Fitting a helical minibinder to a Prevotella amnii transposase domain

Exposed hydrophobic side chains bordered by charged and polar ones pose an awkward problem: a binder has to cover the former without stranding the latter away from water. The ISXO2-like transposase domain-containing protein from Prevotella amnii presented such a site. All the structures and effects described here came from computer prediction, not measurement.

Target sequence: MIYYYYQNPNSITHKDIIDNKLIKSRFIYSINTYANAVKRVEGHIKYEAWALWKLYRCMFSVRYYAKGTKFENLVEIIIKQVHNKYWKKVKKNNNLSLTQKSFMYFFMSFPQFYKILLFIH

Starting binder, a 91-residue minibinder: MSSSEKEKAMRAIMKIILIIMLIILRIMLRLSKDPEIRRKIRELMEILRRIMAEVKAGGDLEEIEDEILDAMDELRDIKDDFEEDMRRRAQ

A model of the two together, with the target as the first chain:
């Protein structure tokens, strides 16, 4: 009831539920969108490389924005599952360079050490 | 870039990747107390050193790339075991 929510603006339960649903939906929707793009272009090696690259860049962005929030652990679980599912396709795709594959590997598998890769620059 | 310059750049990239993997393994080896995990770390480090020697010796780039990608899978498996052991010890 919109009426009752208006009368309790400081309710931690209502605000947390709305914020949780919005953040969870945005993160999960973005990852699922790119994962579905990978499925749609399966077998088209150049389009599959593009979709895989976008999926991994999306996961890196989601991890970055979830850091320090209460969703950090949930996001890491999702990222681990998606990375496990698609890593073989990444390795086999010859339209992804070793440099791209390495960034995808290290950013997803070793988030604590991503500073090493950035610092070398 | 000429073909020779592309090969030289690829070998440099491979060396950097191998160095990063060796650094990660050395950190995990310093922190790990589980003898089986320490054994796996040492074995993978030896594999990475052999791959490094192949890069420096002018070995076949496609074969070396496949070896690096396979080593990444092994490193990830070791990382999973390492994290599980650290969780168990923190209880």
């Amino acid at each position: 009831m919109i009426y009752y929510y208006y009368q309790n603006p400081n309710s931690i339960t209502h605000k947390d539920i709305i914020d949780n649903k919005l953040i969870k939906s945005r993160f999960i929707y973005s990852i699922n969108t790119y994962a579905n793009a990978v499925k749609r272009v399966e077998g088209h090696i150049k389009y599959e490389a593009w979709a895989l690259w976008k999926l991994y860049r999306c996961m890196f962005s989601v991890r970055y924005y979830a850091k320090g929030t209460k969703f950090e652990n949930l996001v890491e679980i999702i990222i681990k599952q998606v990375h496990n599912k698609y890593w073989k396709k990444v390795k086999k795709n010859n339209n992804l360079s070793l440099t791209q594959k390495s960034f995808m590997y290290f950013f997803m598998s070793f988030p604590q050490f991503y500073k090493i890769l950035l610092f070398i620059h | 870039m000429s073909s020779s310059e592309k090969e030289k750049a690829m070998r440099a990239i491979m060396k950097i990747i191998l160095i990063i993997m060796l650094i990660i393994l050395r950190i995990m080896l310093r922190l790990s107390k589980d003898p089986e995990i320490r054994r796996k770390i040492r074995e993978l480090m030896e594999i990475l050193r052999r791959i490094m020697a192949e890069v420096k010796a002018g070995g076949d780039l496609e074969e070396i790339e496949d070896e690096i990608l396979d080593a990444m899978d092994e490193l990830r498996d070791i990382k999973d075991d390492f994290e599980e052991d650290m969780r168990r010890r923190a209880q």

The binder's first helix lay along target L98, F106, F110 and F113, while its third reached the more polar surface around target N84, W87, K91 and Y105. Each variant was made from the running best, initially this design.

The first variant combined M72I, R76L and D80Y. Binder M72 had packed on target S102, Y105 and F106, R76 had touched H83 and hydrogen-bonded to N84 and Y105, and D80 had no steady partner. Per the model, binding moved sharply downward. No reliable pose emerged, perhaps because branched hydrophobic side chains lacked the reach of methionine and arginine.

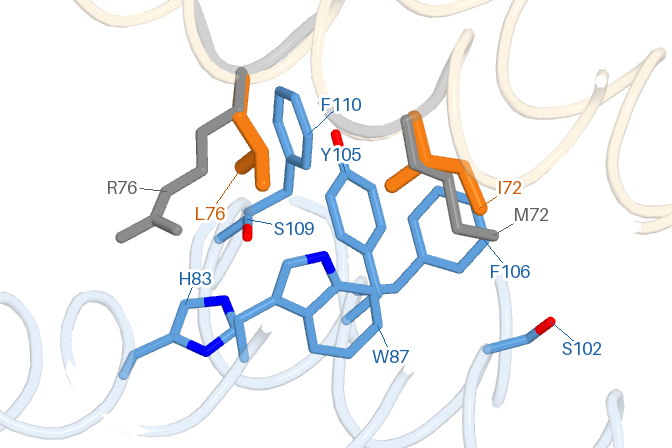
R76L and M72I laid onto the earlier pose near target H83, Y105 and F106, with old side chains gray, new ones orange and target residues blue. Only one of the repeated predictions is pictured each time, with dashes for its possible hydrogen bonds; only those that persist from model to model count as bonds in the text.

Next came M72N, D73Y and R76L. Besides the same two positions, this changed binder D73, which had hydrogen-bonded to target W87 and formed a salt bridge with K91. The variant was expected to fall far short of the running best. The model could not place it with confidence; losing the charges of both D73 and R76 may have contributed.

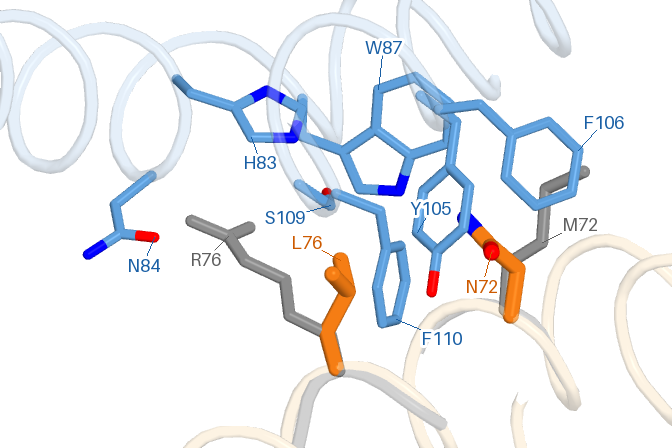
M72N and R76L laid onto the earlier pose near target N84, W87 and Y105.

I20K and E83L followed. Binder I20 had packed on target F106 and L117, while E83 only grazed Q112. The prediction was a gain in affinity, and this became the running best. K20 kept both contacts, plausibly using its hydrocarbon stem while leaving its charge in water. L83 found no steady partner, and binder L69, M72 and R76 each lost a contact, so the contacts did not explain the gain.

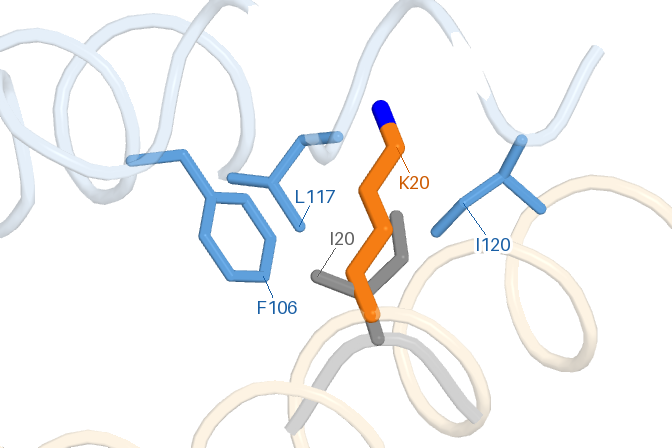
I20K with target F106, L117 and I120.

M10F, E65I and L75M replaced binder M10 and E65, both against target L98, and L75, against F110. In the model, the complex formed far less readily. Without a dependable pose, I could only suspect that phenylalanine and isoleucine fitted poorly around L98.

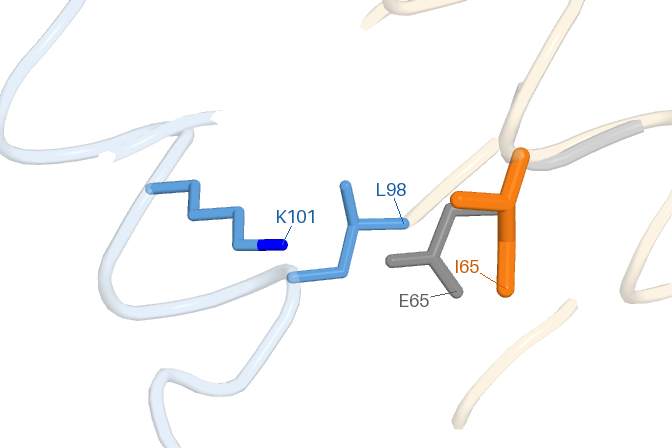
E65I laid onto the earlier pose near target L98 and K101.

I27M and L69K changed binder residues resting on target F113 and K91, respectively. The prediction suggested much weaker binding than the running best. Its placement was uncertain, but a lysine facing target K91 could have been repelled.

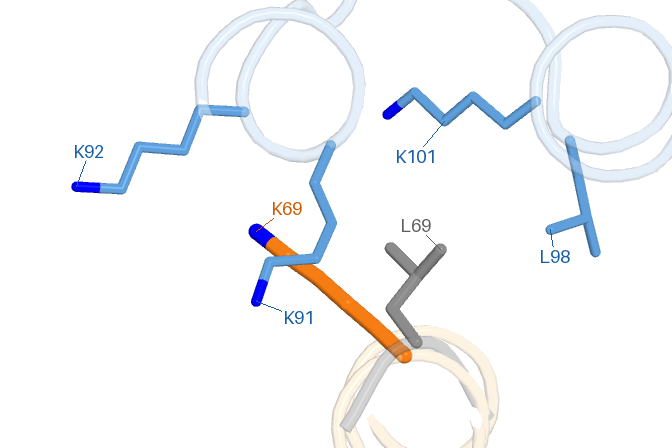
L69K laid onto the earlier pose near target K91, K92 and K101.

I16T, E62K and K79G came together. Binder I16 and E62 had no steady partners, whereas K79 had packed on target F110 and hydrogen-bonded to the S109 backbone. Predicted affinity improved, and the changes were carried forward. T16, K62 and G79 merely brushed target I120, N94 and F110, respectively. However, binder D80 gained a salt bridge with target K80, and R76 recovered its backbone hydrogen bond with Y105. Removing the lysine may have let the third helix settle differently, though no change was isolated.

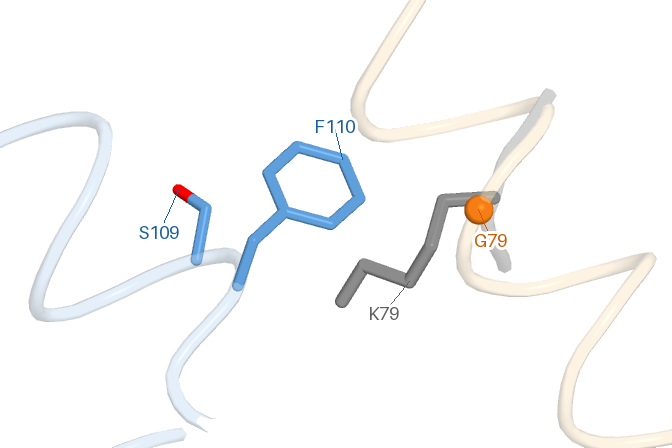
K79G with target S109 and F110.

The next variant carried I24V, E65R and M72K. Binder I24 had packed among target F106, F110 and F113, E65 on L98, and M72 now on W87 and Y105. Modelled binding dropped steeply, leaving no trustworthy pose. Valine may have underfilled the aromatic cluster, and the new positive charges probably suited this lysine-rich face poorly.

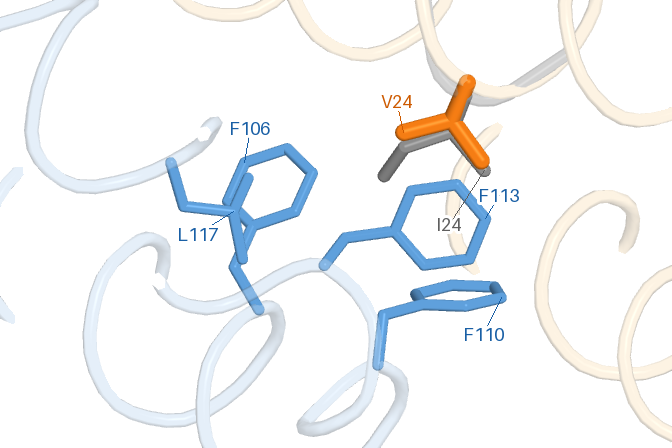
I24V laid onto the earlier pose near target F106, F110 and F113.

K20P and R76F replaced binder K20, by now against target F106, L117 and I120, and R76, against H83, N84, Y105 and S109. The variant was expected to roughly equal the running best, which stayed in place. The pose shifted: P20 kept only F106, while F76 packed on target K80, S109 and Q112, with a backbone hydrogen bond to Q112. New first-helix contacts with target I116 and I120 may have offset the losses.

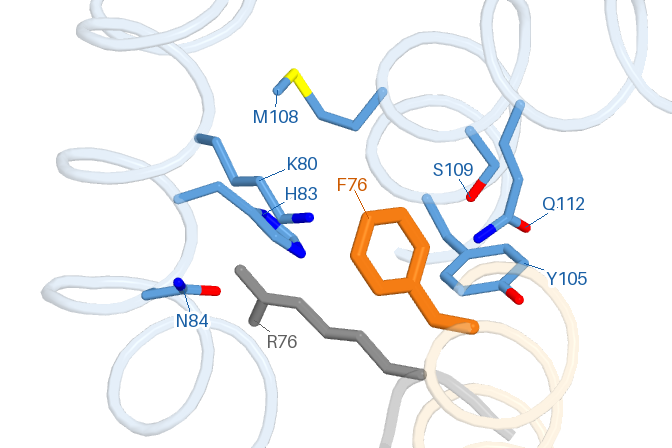
R76F with target K80, N84, S109 and Q112.

M21V and L83M changed binder M21, which packed on target F106, and L83, which skimmed Q112. A large loss of affinity was predicted, with no convincing pose. Valine, shorter and less suited to a helix, might have left F106 poorly covered, though L83M could have contributed.

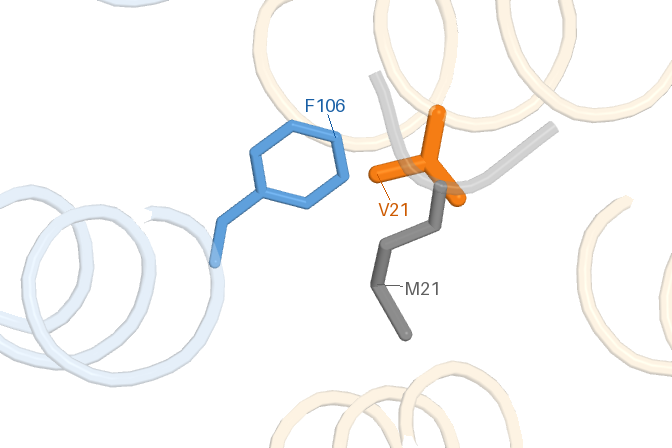
M21V with target F106.

M14Q and L75Q put amides where the binder had packed on target L98 and F110. The modelled complex formed about as readily, and the running best was kept. Q14 hardly reached L98, but Q75 stayed on F110 and hydrogen-bonded to target Y105. That bond, with added packing from binder M28, L69 and M72, may have compensated.

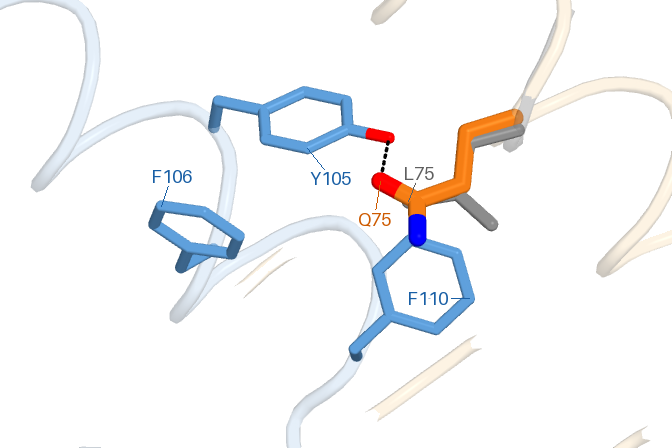
L75Q with target Y105, F106 and F110.

D73F and R76I replaced the binder's hydrogen-bonding partners for target W87 and N84. By the prediction, this variant would bind far less tightly than the running best. It had no settled pose. As with tyrosine earlier, an aromatic ring at 73 could not have kept the salt bridge to target K91, which may have mattered.

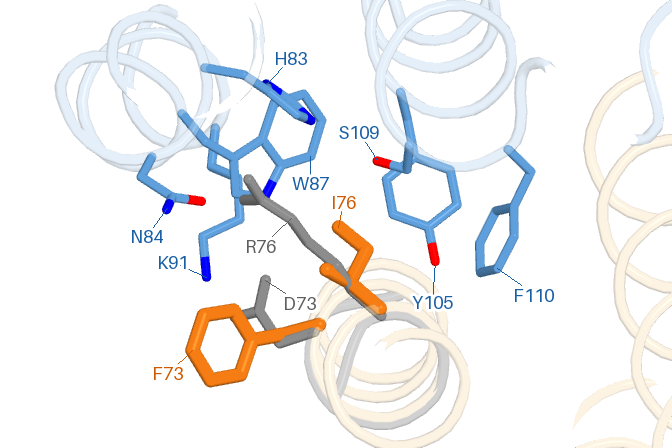
R76I and D73F laid onto the earlier pose near target N84, W87 and K91.

L69W and L75M changed the binder leucines against target K91 and F110. Predicted affinity was severely compromised, and the pose was unreliable. Tryptophan may have crowded K91, but L75M had also appeared in an earlier heavy loss, so the cause remained open.

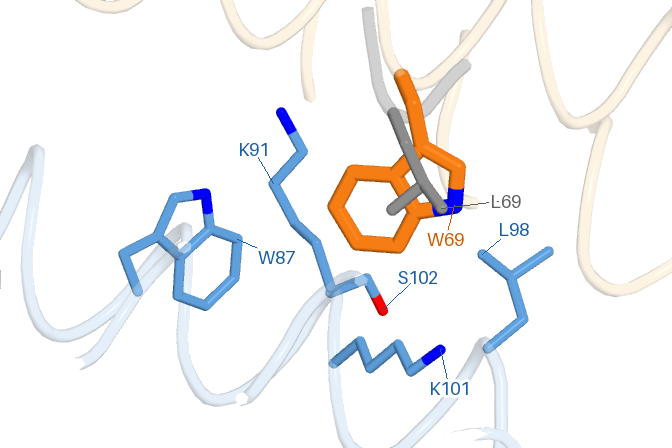
L69W with target W87, K91 and K101.

M14L, M21G and I24V altered the first helix where it met target L98, F106, F110 and F113. Per the model, binding fell a long way, and no confident placement was found. Shortening both 21 and 24 probably stripped cover from the phenylalanines, consistent with the earlier variants at each position.

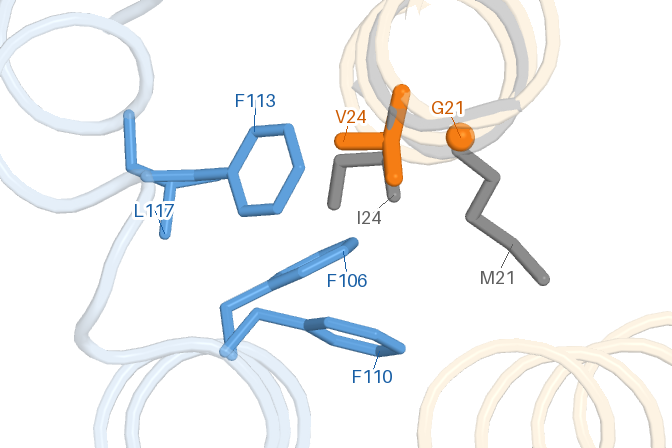
I24V and M21G laid onto the earlier pose near target F106, F110 and F113.

I47T, L75Q and R76M changed binder I47, which had no steady target contact, L75 against target F110, and R76 beside N84. The variant was expected to about match the running best and was not adopted. T47 stayed clear, and Q75 again hydrogen-bonded to target Y105. M76 lost N84 but packed on Y105 and kept its backbone hydrogen bond, so arginine seemed dispensable in this setting.

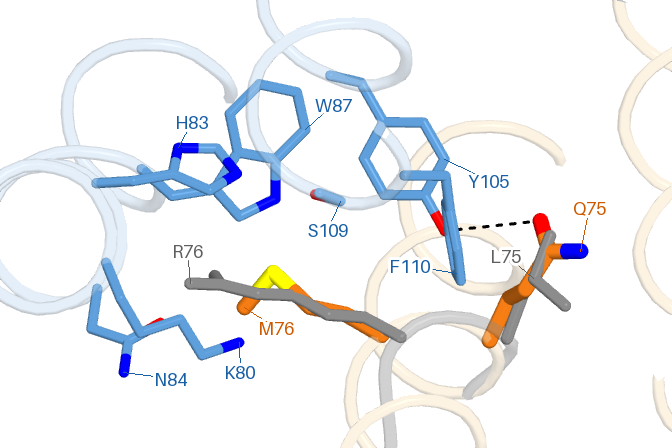
R76M and L75Q with target N84, Y105 and F110.

I17L and R76Q changed binder I17, packed on target L98, S102 and F106, and again R76. The model predicted a large loss of affinity. Yet L17 kept the same partners, and Q76 kept the hydrogen bonds to target N84 and Y105, losing only the packing around H83, N84 and S109. The contacts scarcely explained a drop that large.

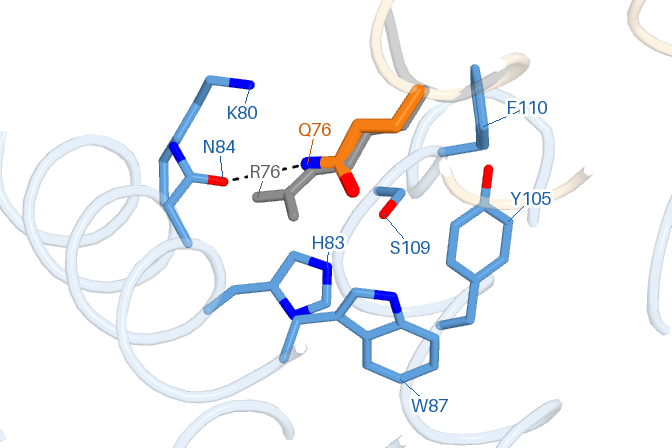
R76Q with target H83, N84, Y105 and S109.

M14H, D70E and L83V replaced binder M14, against target L98, and D70 and L83, which grazed K91 and Q112. The complex was predicted to form about as readily, leaving the running best unchanged. H14 only brushed L98, binder M10 lost it, E70 had no steady partner and V83 still grazed Q112. These positions appeared peripheral.

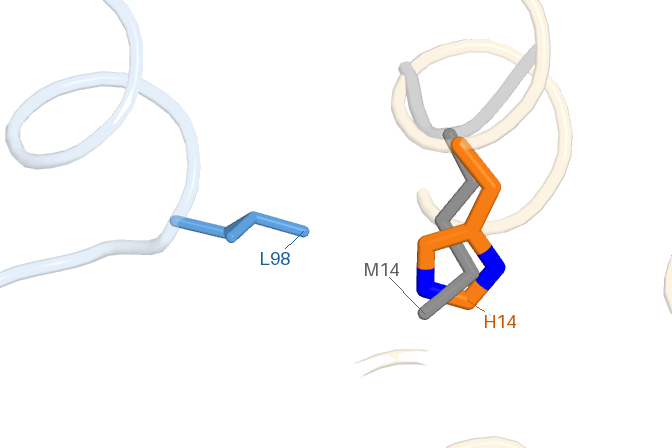
M14H with target L98.

The overall best carried I16T, I20K, E62K, K79G and E83L. It was predicted to bind better than the start, with a confidently modelled interface.

Final sequence: MSSSEKEKAMRAIMKTILIKMLIILRIMLRLSKDPEIRRKIRELMEILRRIMAEVKAGGDLKEIEDEILDAMDELRDIGDDFLEDMRRRAQ

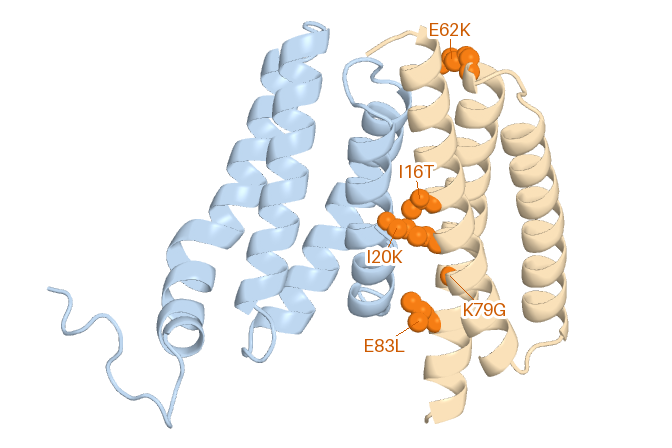
The final complex, with the target pale blue, the binder pale orange and side chains that differ from the start as orange spheres.

For this target, the predictions favored hydrophobic cover from binder I17, M21, I24 and I27 across target L98, F106, F110 and F113, with lysine accommodated at binder 20 on the edge. On the third helix they favored L69 against target K91, M72 against W87 and Y105, and acidic D73 and D80 opposite target K91 and K80. Binder R76 served target N84 and Y105, although methionine or phenylalanine held level in particular combinations. Binder 14 tolerated glutamine or histidine, 75 tolerated glutamine, and 79 needed no side chain.

The predictions argued against shortening binder 21 or 24, replacing M72, putting aromatics at 73, bulk or positive charge at 69, and leucine, isoleucine or glutamine at 76. Since every variant combined changes, these preferences remained inferences.